Biochemist: The target is arsenate reductase from Bacteroidota, possibly only one domain of it.
Target sequence: MLTIYGIKNCDTMKKAFQWLEAKKIPYSFHNYKEAGIDKKTLDLWLKHFPTDKLINTKGTTYRALPDADKATIGNKAKAIQLMMARPSLIKRPVWDFGNGTFYLGWNQEELEGMI
Starting binder, a 74-residue minibinder: SRRRRRRRRYLRMFHRLVRRAREALRENPGDPELRRRFRRRLRRVARRLEGEGYYVNVTINRDGRVQMSLFFDQ

Predicted starting complex, target first:
């Protein structure tokens, strides 16, 4: 079962939804803004993506962080706390295909090879 | 372009190899030699993808499950 994570009102997410619907691929959507993100899920993702790949360091949410918080993203436990407090720090979409396969971001050609 | 075609070829090789590993390990999940063989093959193709700018993580657990993750690191 495919689960896609992110924020609903984002151009990249809209492209992903449109593609999934056009291909008639069954999926669940987890909206960070409505549901947050828990530690168990972040622990799982960090087995696949290190914090410096999972956190969007080029985004406005990251750039608005205090310097002390930015300095802590190298510490896994503190990075998890930051991402739970501010899920907008997390790159989107995150794709969990339900079979041990994960993808981060949006590239239609690459995603077509994964379904 | 030539680079884009190369990336597609490596992606197809990698996904095909992951499928083969999952099929084989479903039948023999505890076989350590089978896990070692697929681990080596998968790591080899993953290094080619990394050379193309991808972040690739692939592991084979003791229970025979294949975990993989992919994104373009740019």
């Amino acid at each position: 079962m495919l689960t896609i994570y992110g924020i609903k009102n984002c151009d990249t997410m809209k492209k992903a939804f449109q593609w999934l619907e056009a291909k008639k691929i069954p999926y669940s959507f987890h909206n960070y803004k409505e549901a947050g993100i828990d530690k168990k899920t972040l622990d799982l993702w960090l087995k696949h993506f290190p914090t410096d790949k999972l956190i969007n360091t080029k985004g406005t949410t990251y750039r608005a962080l205090p310097d002390a918080d930015k300095a802590t993203i190298g510490n896994k436990a503190k990075a998890i706390q930051l991402m739970m407090a501010r899920p907008s720090l997390i790159k989107r979409p995150v794709w969990d295909f339900g079979n041990g396969t994960f993808y981060l971001g949006w590239n239609q050609e690459e995603l077509e090879g994964m379904i | 372009s030539r680079r884009r075609r190369r990336r597609r070829r490596y992606l197809r090789m990698f996904h095909r190899l992951v499928r083969r590993a999952r099929e084989a390990l479903r039948e023999n999940p505890g076989d350590p030699e089978l896990r070692r063989r697929f681990r080596r093959r998968l790591r080899r193709v993953a290094r080619r993808l990394e050379g193309e700018g991808y972040y690739v993580n692939v592991t084979i657990n003791r229970d025979g499950r294949v975990q993989m993750s992919l994104f373009f690191d740019q």
Every structure and every effect on binding discussed here comes from computation, not from an experiment. The first variant pairs R22H, on helix 1 of the binder, with Q67T, on its second strand. Does predicted binding to the target go down?

Structural biologist: Yes, it is predicted to go down, so the starting design remains the running best. There, the binder's Arg22 side chain hydrogen-bonds to the backbone of target Asn99 and to Thr101, while Gln67 only grazes His48 and Gly100. The model can't place the variant reliably, so its new contacts are unknown. Losing the long, charged Arg22 is the likelier cause, though the pair doesn't prove it.

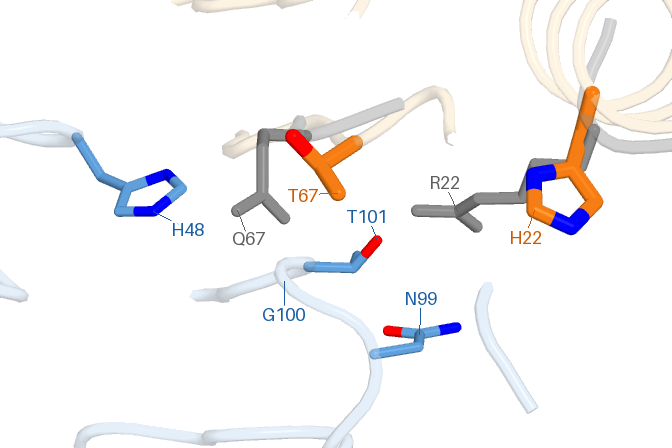
Close-up of R22H and Q67T near target residues His48, Asn99, Gly100 and Thr101, with the old side chains gray, the new ones orange and the target's residues blue. These views use one predicted model apiece and draw its polar contacts as dashes; the text follows the consensus of the predictions, so the two can differ.

Biochemist: Next is F72R, on strand 2. Does it improve the binder's predicted affinity for the target?

Structural biologist: Yes, predicted affinity improves, and Arg72 is carried forward. Phe72 makes only slight contact with the target's Glu110, whereas Arg72 forms a salt bridge with it. Opposite charges meeting probably explain the gain, since this mutation was made alone. Nearby, the binder's Leu11 now touches Glu110 and Leu70 reaches Met114, while Tyr55 loses Phe49 and Ser69 loses a hydrogen bond to the backbone of His48.

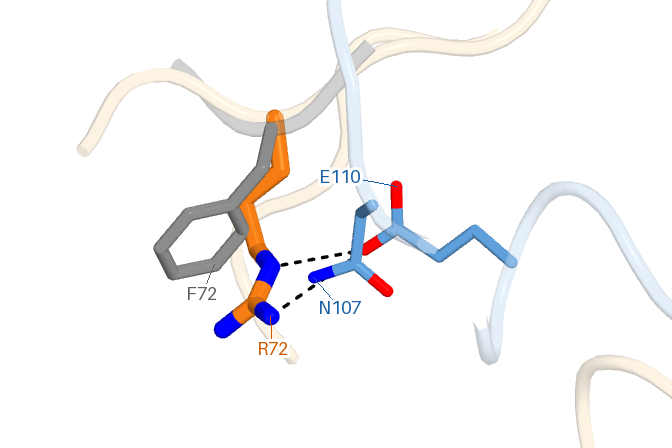
Close-up of F72R, with target residues Asn107 and Glu110.

Biochemist: Should R4G, on helix 1, be avoided?

Structural biologist: Not necessarily; it is predicted to be neutral, and the running best keeps Arg4. Arg4 forms a salt bridge with target Glu109, and Gly4 has no side chain to replace it. Leu11 also loses its contact with Glu110. The binder's Arg8 still pairs with Glu109, which may be why so little changes.

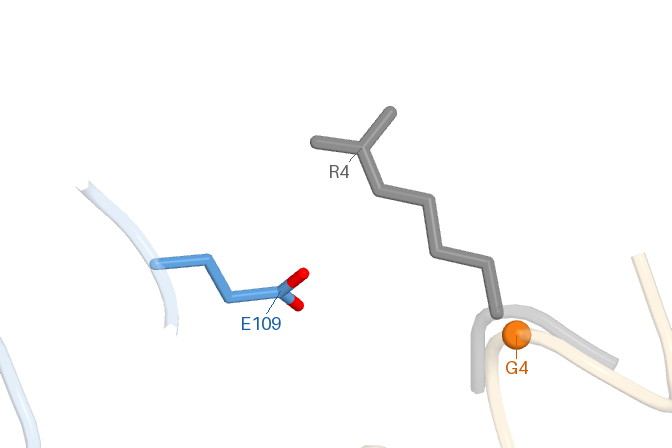
Close-up of R4G, with target residue Glu109.

Biochemist: Label the R4Y + R22T variant, both on helix 1, as gain, loss or neutral for predicted binding.

Structural biologist: Loss, and a large one by prediction; neither mutation is kept. Arg4's salt bridge with Glu109 and Arg22's hydrogen bonds to Thr101 and the Asn99 backbone are all at stake, but the variant's modelled pose is too uncertain to show what replaces them. Thr22 is shorter and uncharged, so it is a plausible culprit, yet Tyr4 may contribute.

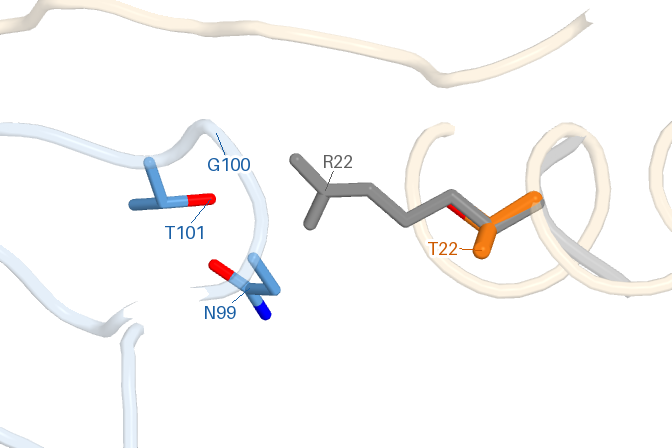
Close-up of R22T, the variant laid onto the earlier design's pose, with target residues Asn99, Gly100 and Thr101.

Biochemist: M68Y + S69G changes two neighbors on strand 2. Is predicted binding going down?

Structural biologist: No, it goes up in the predictions, and both mutations are carried forward. Tyr68 keeps what Met68 had: backbone hydrogen bonds with the target's Gly100 and Phe102, and side-chain contact with Thr101 and Met114. Ser69 gives up a hydrogen bond to His48, and Gly69 merely brushes His48, Phe49 and Phe102. Elsewhere, Asn57 now touches His48 and Gln67 touches Gly100. The contacts don't show which mutation helps.

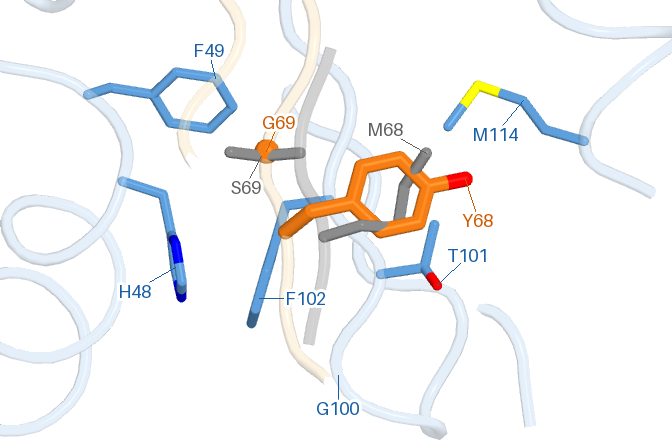
Close-up of M68Y and S69G, with target residues His48, Phe49, Gly100, Thr101, Phe102 and Met114.

Biochemist: Does H15L + Y68Q, one mutation on helix 1 and one on strand 2, improve the predicted affinity?

Structural biologist: No, predicted affinity drops, and His15 and Tyr68 stay. His15 hydrogen-bonds to the backbone of target Gly113 and lies against that residue; Leu15 swaps the bond for contact with Gly113 and Met114. Gln68 retains the backbone bonds to Gly100 and Phe102 and the contact with Thr101, but loses Met114. Tyr55 gains Phe49 and Asn57 gains a bond to His48. Nothing here separates the two mutations.

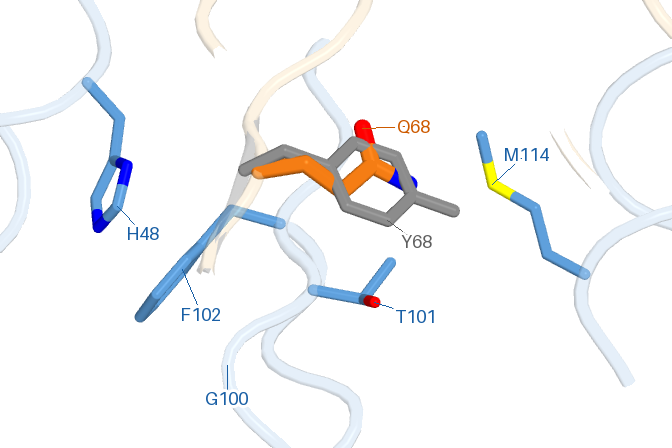
Close-up of Y68Q, with target residues His48, Gly100, Thr101, Phe102 and Met114.

Biochemist: Should Q67T + Y68T, side by side on strand 2, be avoided?

Structural biologist: Not necessarily; the pair is predicted to be about neutral, so the running best is unchanged. Thr67 touches Gly100 as Gln67 did. Thr68 loses Tyr68's contacts with Thr101 and Met114 but keeps the backbone hydrogen bonds with Gly100 and Phe102, which may hold this stretch in place. Leu70 also leaves Met114, while Tyr55 gains Phe49 and Asn57 gains a bond to His48.

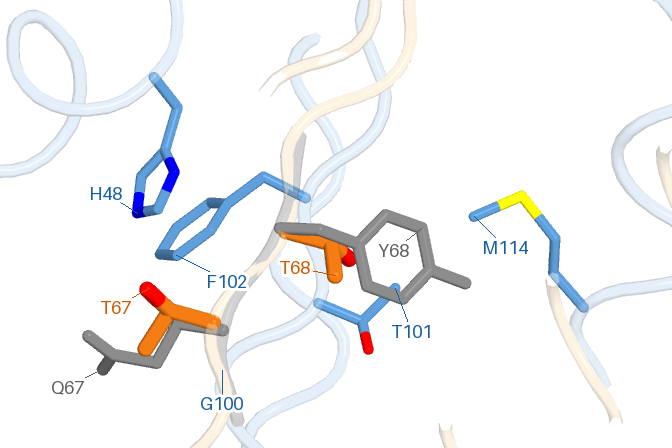
Close-up of Q67T and Y68T, with target residues His48, Gly100, Thr101, Phe102 and Met114.

Biochemist: R8D + G69N puts one mutation on helix 1 and the other on strand 2. Gain, loss or neutral?

Structural biologist: Loss, predicted to be large, so Arg8 and Gly69 remain. Arg8 lies along target Glu109 and forms a salt bridge with it; Asp8 would bring a negative charge toward another negative charge, a likely source of trouble. Gly69 has only light contact with His48, Phe49 and Phe102. The variant's pose is unreliable, so Asn69's share can't be judged.

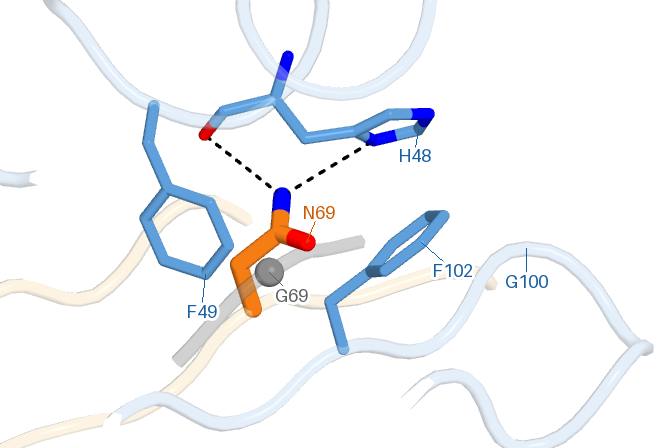
Close-up of G69N, with target residues His48, Phe49, Gly100 and Phe102.

Biochemist: With R22Q as the only mutation, on helix 1, does predicted binding go down?

Structural biologist: Yes, it goes down sharply in the predictions, and Arg22 stays. Gln22 loses the hydrogen bonds to Thr101 and the Asn99 backbone and finds no lasting contact with the target. Gln is polar but shorter and uncharged, which probably isn't enough here. Other contacts go too: Arg4 with Glu109, Tyr68's backbone bond with Gly100, and Leu70 with Met114. Tyr55's new contact with Phe49 doesn't make up for them.

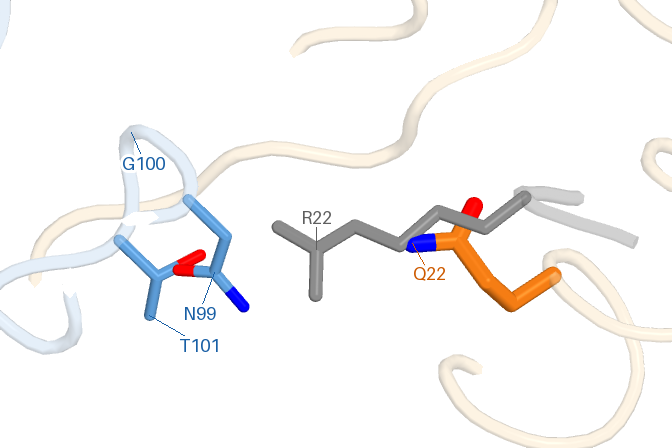
Close-up of R22Q, with target residues Asn99, Gly100 and Thr101.

Biochemist: N57A is on strand 1 and R72I on strand 2. Does the pair improve predicted affinity?

Structural biologist: No, predicted affinity drops, and neither is kept. Asn57's side chain hydrogen-bonds to the backbone of target Lys47; Ala57 can't, though it still touches His48. Ile72 replaces Arg72's salt bridge with a light brush against Tyr103 and Glu110. An uncharged side chain beside Glu110 is a reasonable suspect, but the losses come together.

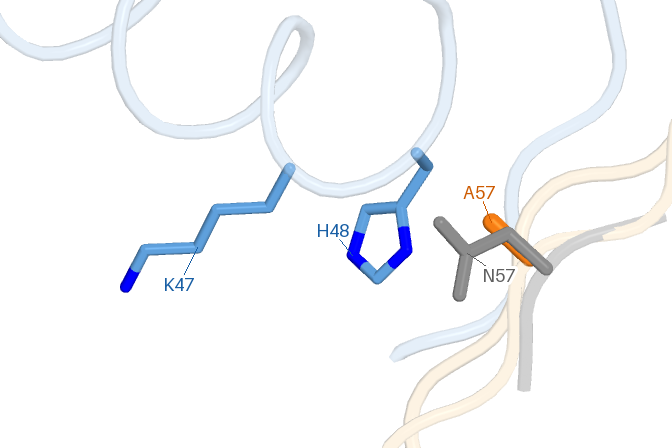
Close-up of N57A, with target residues Lys47 and His48.

Biochemist: Should R22H + D73R, on helix 1 and in the loop after strand 2, be avoided?

Structural biologist: Yes, predicted binding drops a long way, and the running best stands. His22 makes no lasting contact in place of Arg22's hydrogen bonds. Asp73 has a salt bridge with target Lys53, while Arg73 hardly meets it, as expected when two positive charges face each other. Leu70 loses Met114 and Tyr55 gains Phe49. Position 22 alone could account for much of the drop, given R22Q, so the cost of Arg73 is unclear.

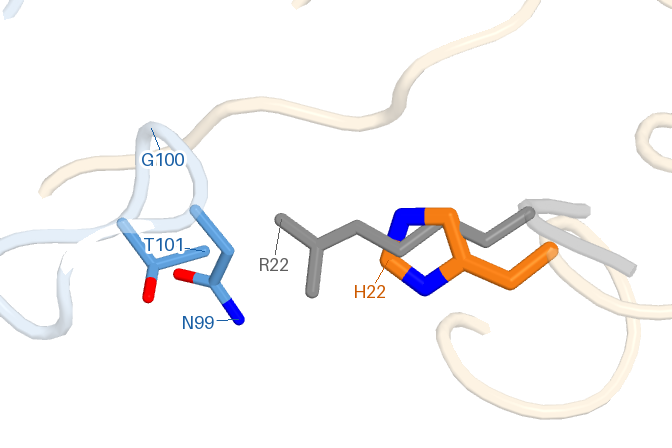
Close-up of R22H, with target residues Asn99, Gly100 and Thr101.

Biochemist: Label N57D, a single mutation on strand 1, as gain, loss or neutral.

Structural biologist: Loss, by prediction, so Asn57 stays. Asp57 gives up the hydrogen bond to the Lys47 backbone but makes one to His48 and still touches that residue. Tyr55 gains Phe49 and a bond to the His48 backbone, while Arg4 loses Glu109, a contact that R4G suggests is dispensable. The contacts don't really explain the drop.

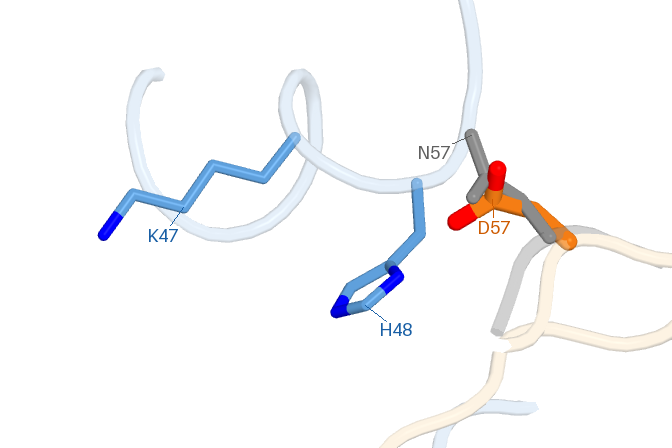
Close-up of N57D, with target residues Lys47 and His48.

Biochemist: Q67A + F71V trims two side chains on strand 2. Does predicted binding go down?

Structural biologist: No, it goes up instead, according to the predictions, and both mutations are carried forward. Ala67 still touches Gly100. Val71 keeps Phe71's contacts with target Phe49 and Leu104 but releases Lys53. Asn57 gains a hydrogen bond to His48. The smaller side chains evidently keep most of the contacts, but that doesn't explain why the variant improves, or which mutation matters.

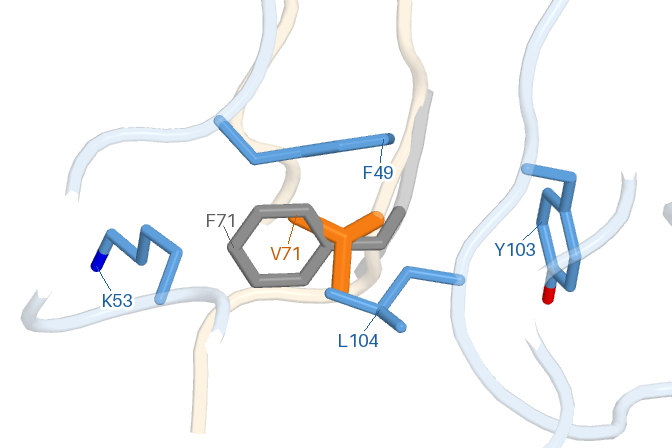
Close-up of F71V, with target residues Phe49, Lys53, Tyr103 and Leu104.

Biochemist: Does H15I + N57S, on helix 1 and strand 1, improve predicted affinity?

Structural biologist: Yes, predicted affinity improves, and both are carried forward. Ile15 loses His15's hydrogen bond to the Gly113 backbone but keeps contact with Gly113 and Met114. Ser57 keeps Asn57's bond to His48 and adds one to that residue's backbone. A small, uncharged polar side chain may suit this spot, though Ile15 could equally be responsible.

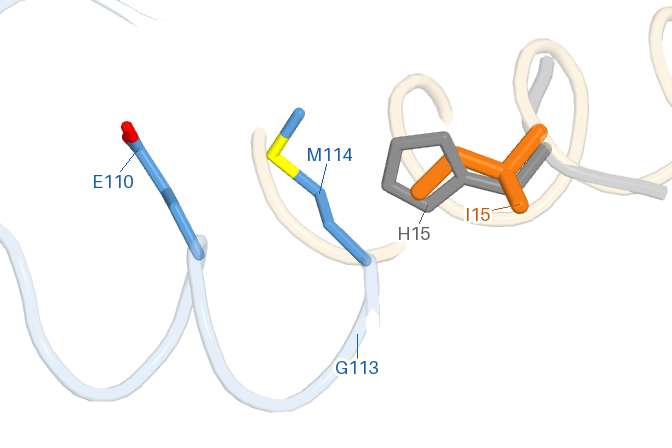
Close-up of H15I, with target residues Glu110, Gly113 and Met114.

Biochemist: Should G69M + R72K, both on strand 2, be avoided?

Structural biologist: Yes, predicted binding drops heavily, and Gly69 and Arg72 remain. Met69 makes fuller contact with His48, Phe49 and Phe102 than Gly69 does, yet Ser57 loses its bond to the His48 backbone. Lys72 is still positive but no longer holds Glu110. Losing that salt bridge probably hurts; Met69's part is unresolved.

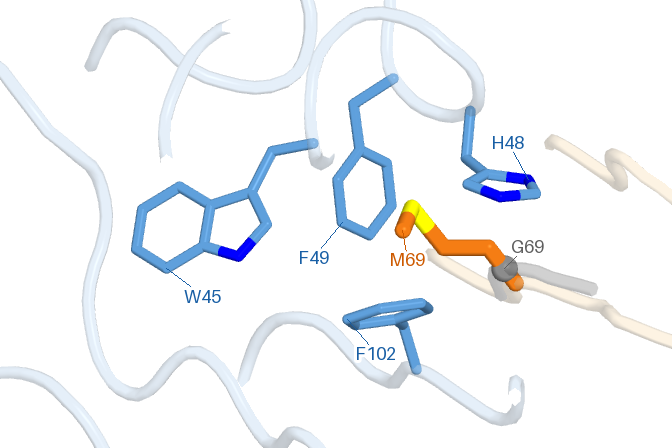
Close-up of G69M, with target residues Trp45, His48, Phe49 and Phe102.

Biochemist: R8Y + G69M puts Met69 beside a different partner, on helix 1. Gain, loss or neutral?

Structural biologist: Loss, again predicted to be large, and neither mutation is kept. Tyr8 still touches Glu109 and hydrogen-bonds to it, but being uncharged it can't form Arg8's salt bridge, a likely cost. Met69 again adds contact with His48, Phe49 and Phe102, and Ser57 loses its bond to the His48 side chain. Met69 now appears in two poor variants, but never alone.

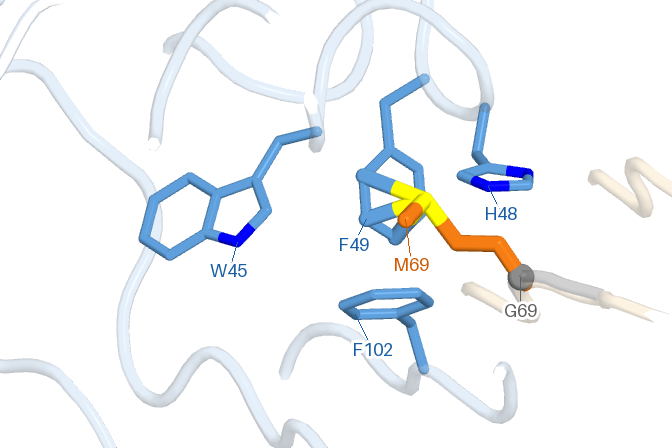
Close-up of G69M in the variant with R8Y, with target residues Trp45, His48, Phe49 and Phe102.

Biochemist: Which design is the best overall, and how does it compare with the start?

Structural biologist: It is the running best that carries H15I, N57S, Q67A, M68Y, S69G, F71V and F72R, and it is predicted to bind far better than the start.
Final design: SRRRRRRRRYLRMFIRLVRRAREALRENPGDPELRRRFRRRLRRVARRLEGEGYYVSVTINRDGRVAYGLVRDQ

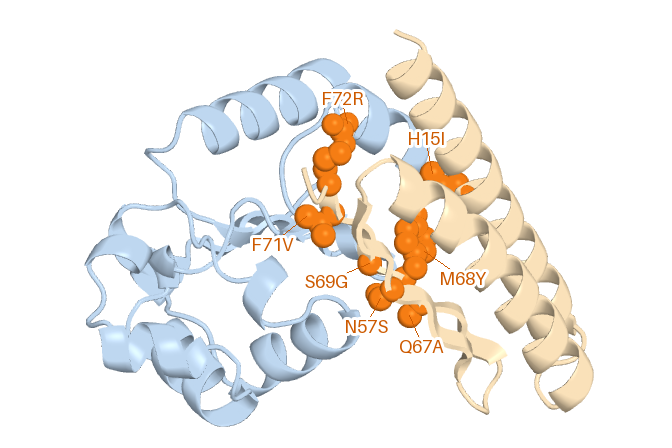
The whole final complex, with the target pale blue, the binder pale orange and the side chains that differ from the start shown as orange spheres.

Biochemist: So what does this target want from a binder?

Structural biologist: The predictions favor arginine at three binder positions. Arg22, facing Asn99 and Thr101, has the clearest case: Gln alone fails badly, and His and Thr fail in pairs. Arg72 suits Glu110: it helps as a single mutation, and the variants with Ile or Lys there do worse. Arg8 suits Glu109, with Asp and Tyr both in poor pairs. Arg4 looks dispensable.

On strand 2, keep the backbone hydrogen bonds with Gly100, Phe102 and Leu104. Tyr68 works, though Thr is tolerated alongside Q67T. Gly69 seems safer than Asn or Met, and Ala67 and Val71 appear sufficient, but all of these were tested only in pairs.

At position 57, facing His48, favor a small, uncharged polar residue such as Ser and avoid Asp, which loses on its own. Ile15 sits well against Gly113 and Met114, though its own effect is unproven. Keep Asp73 opposite Lys53, with the caution that its replacement was only tried alongside R22H. Above all, avoid removing positive charge near Glu109 and Glu110, and don't assume that more contact means better predicted binding: Met69 argues against it.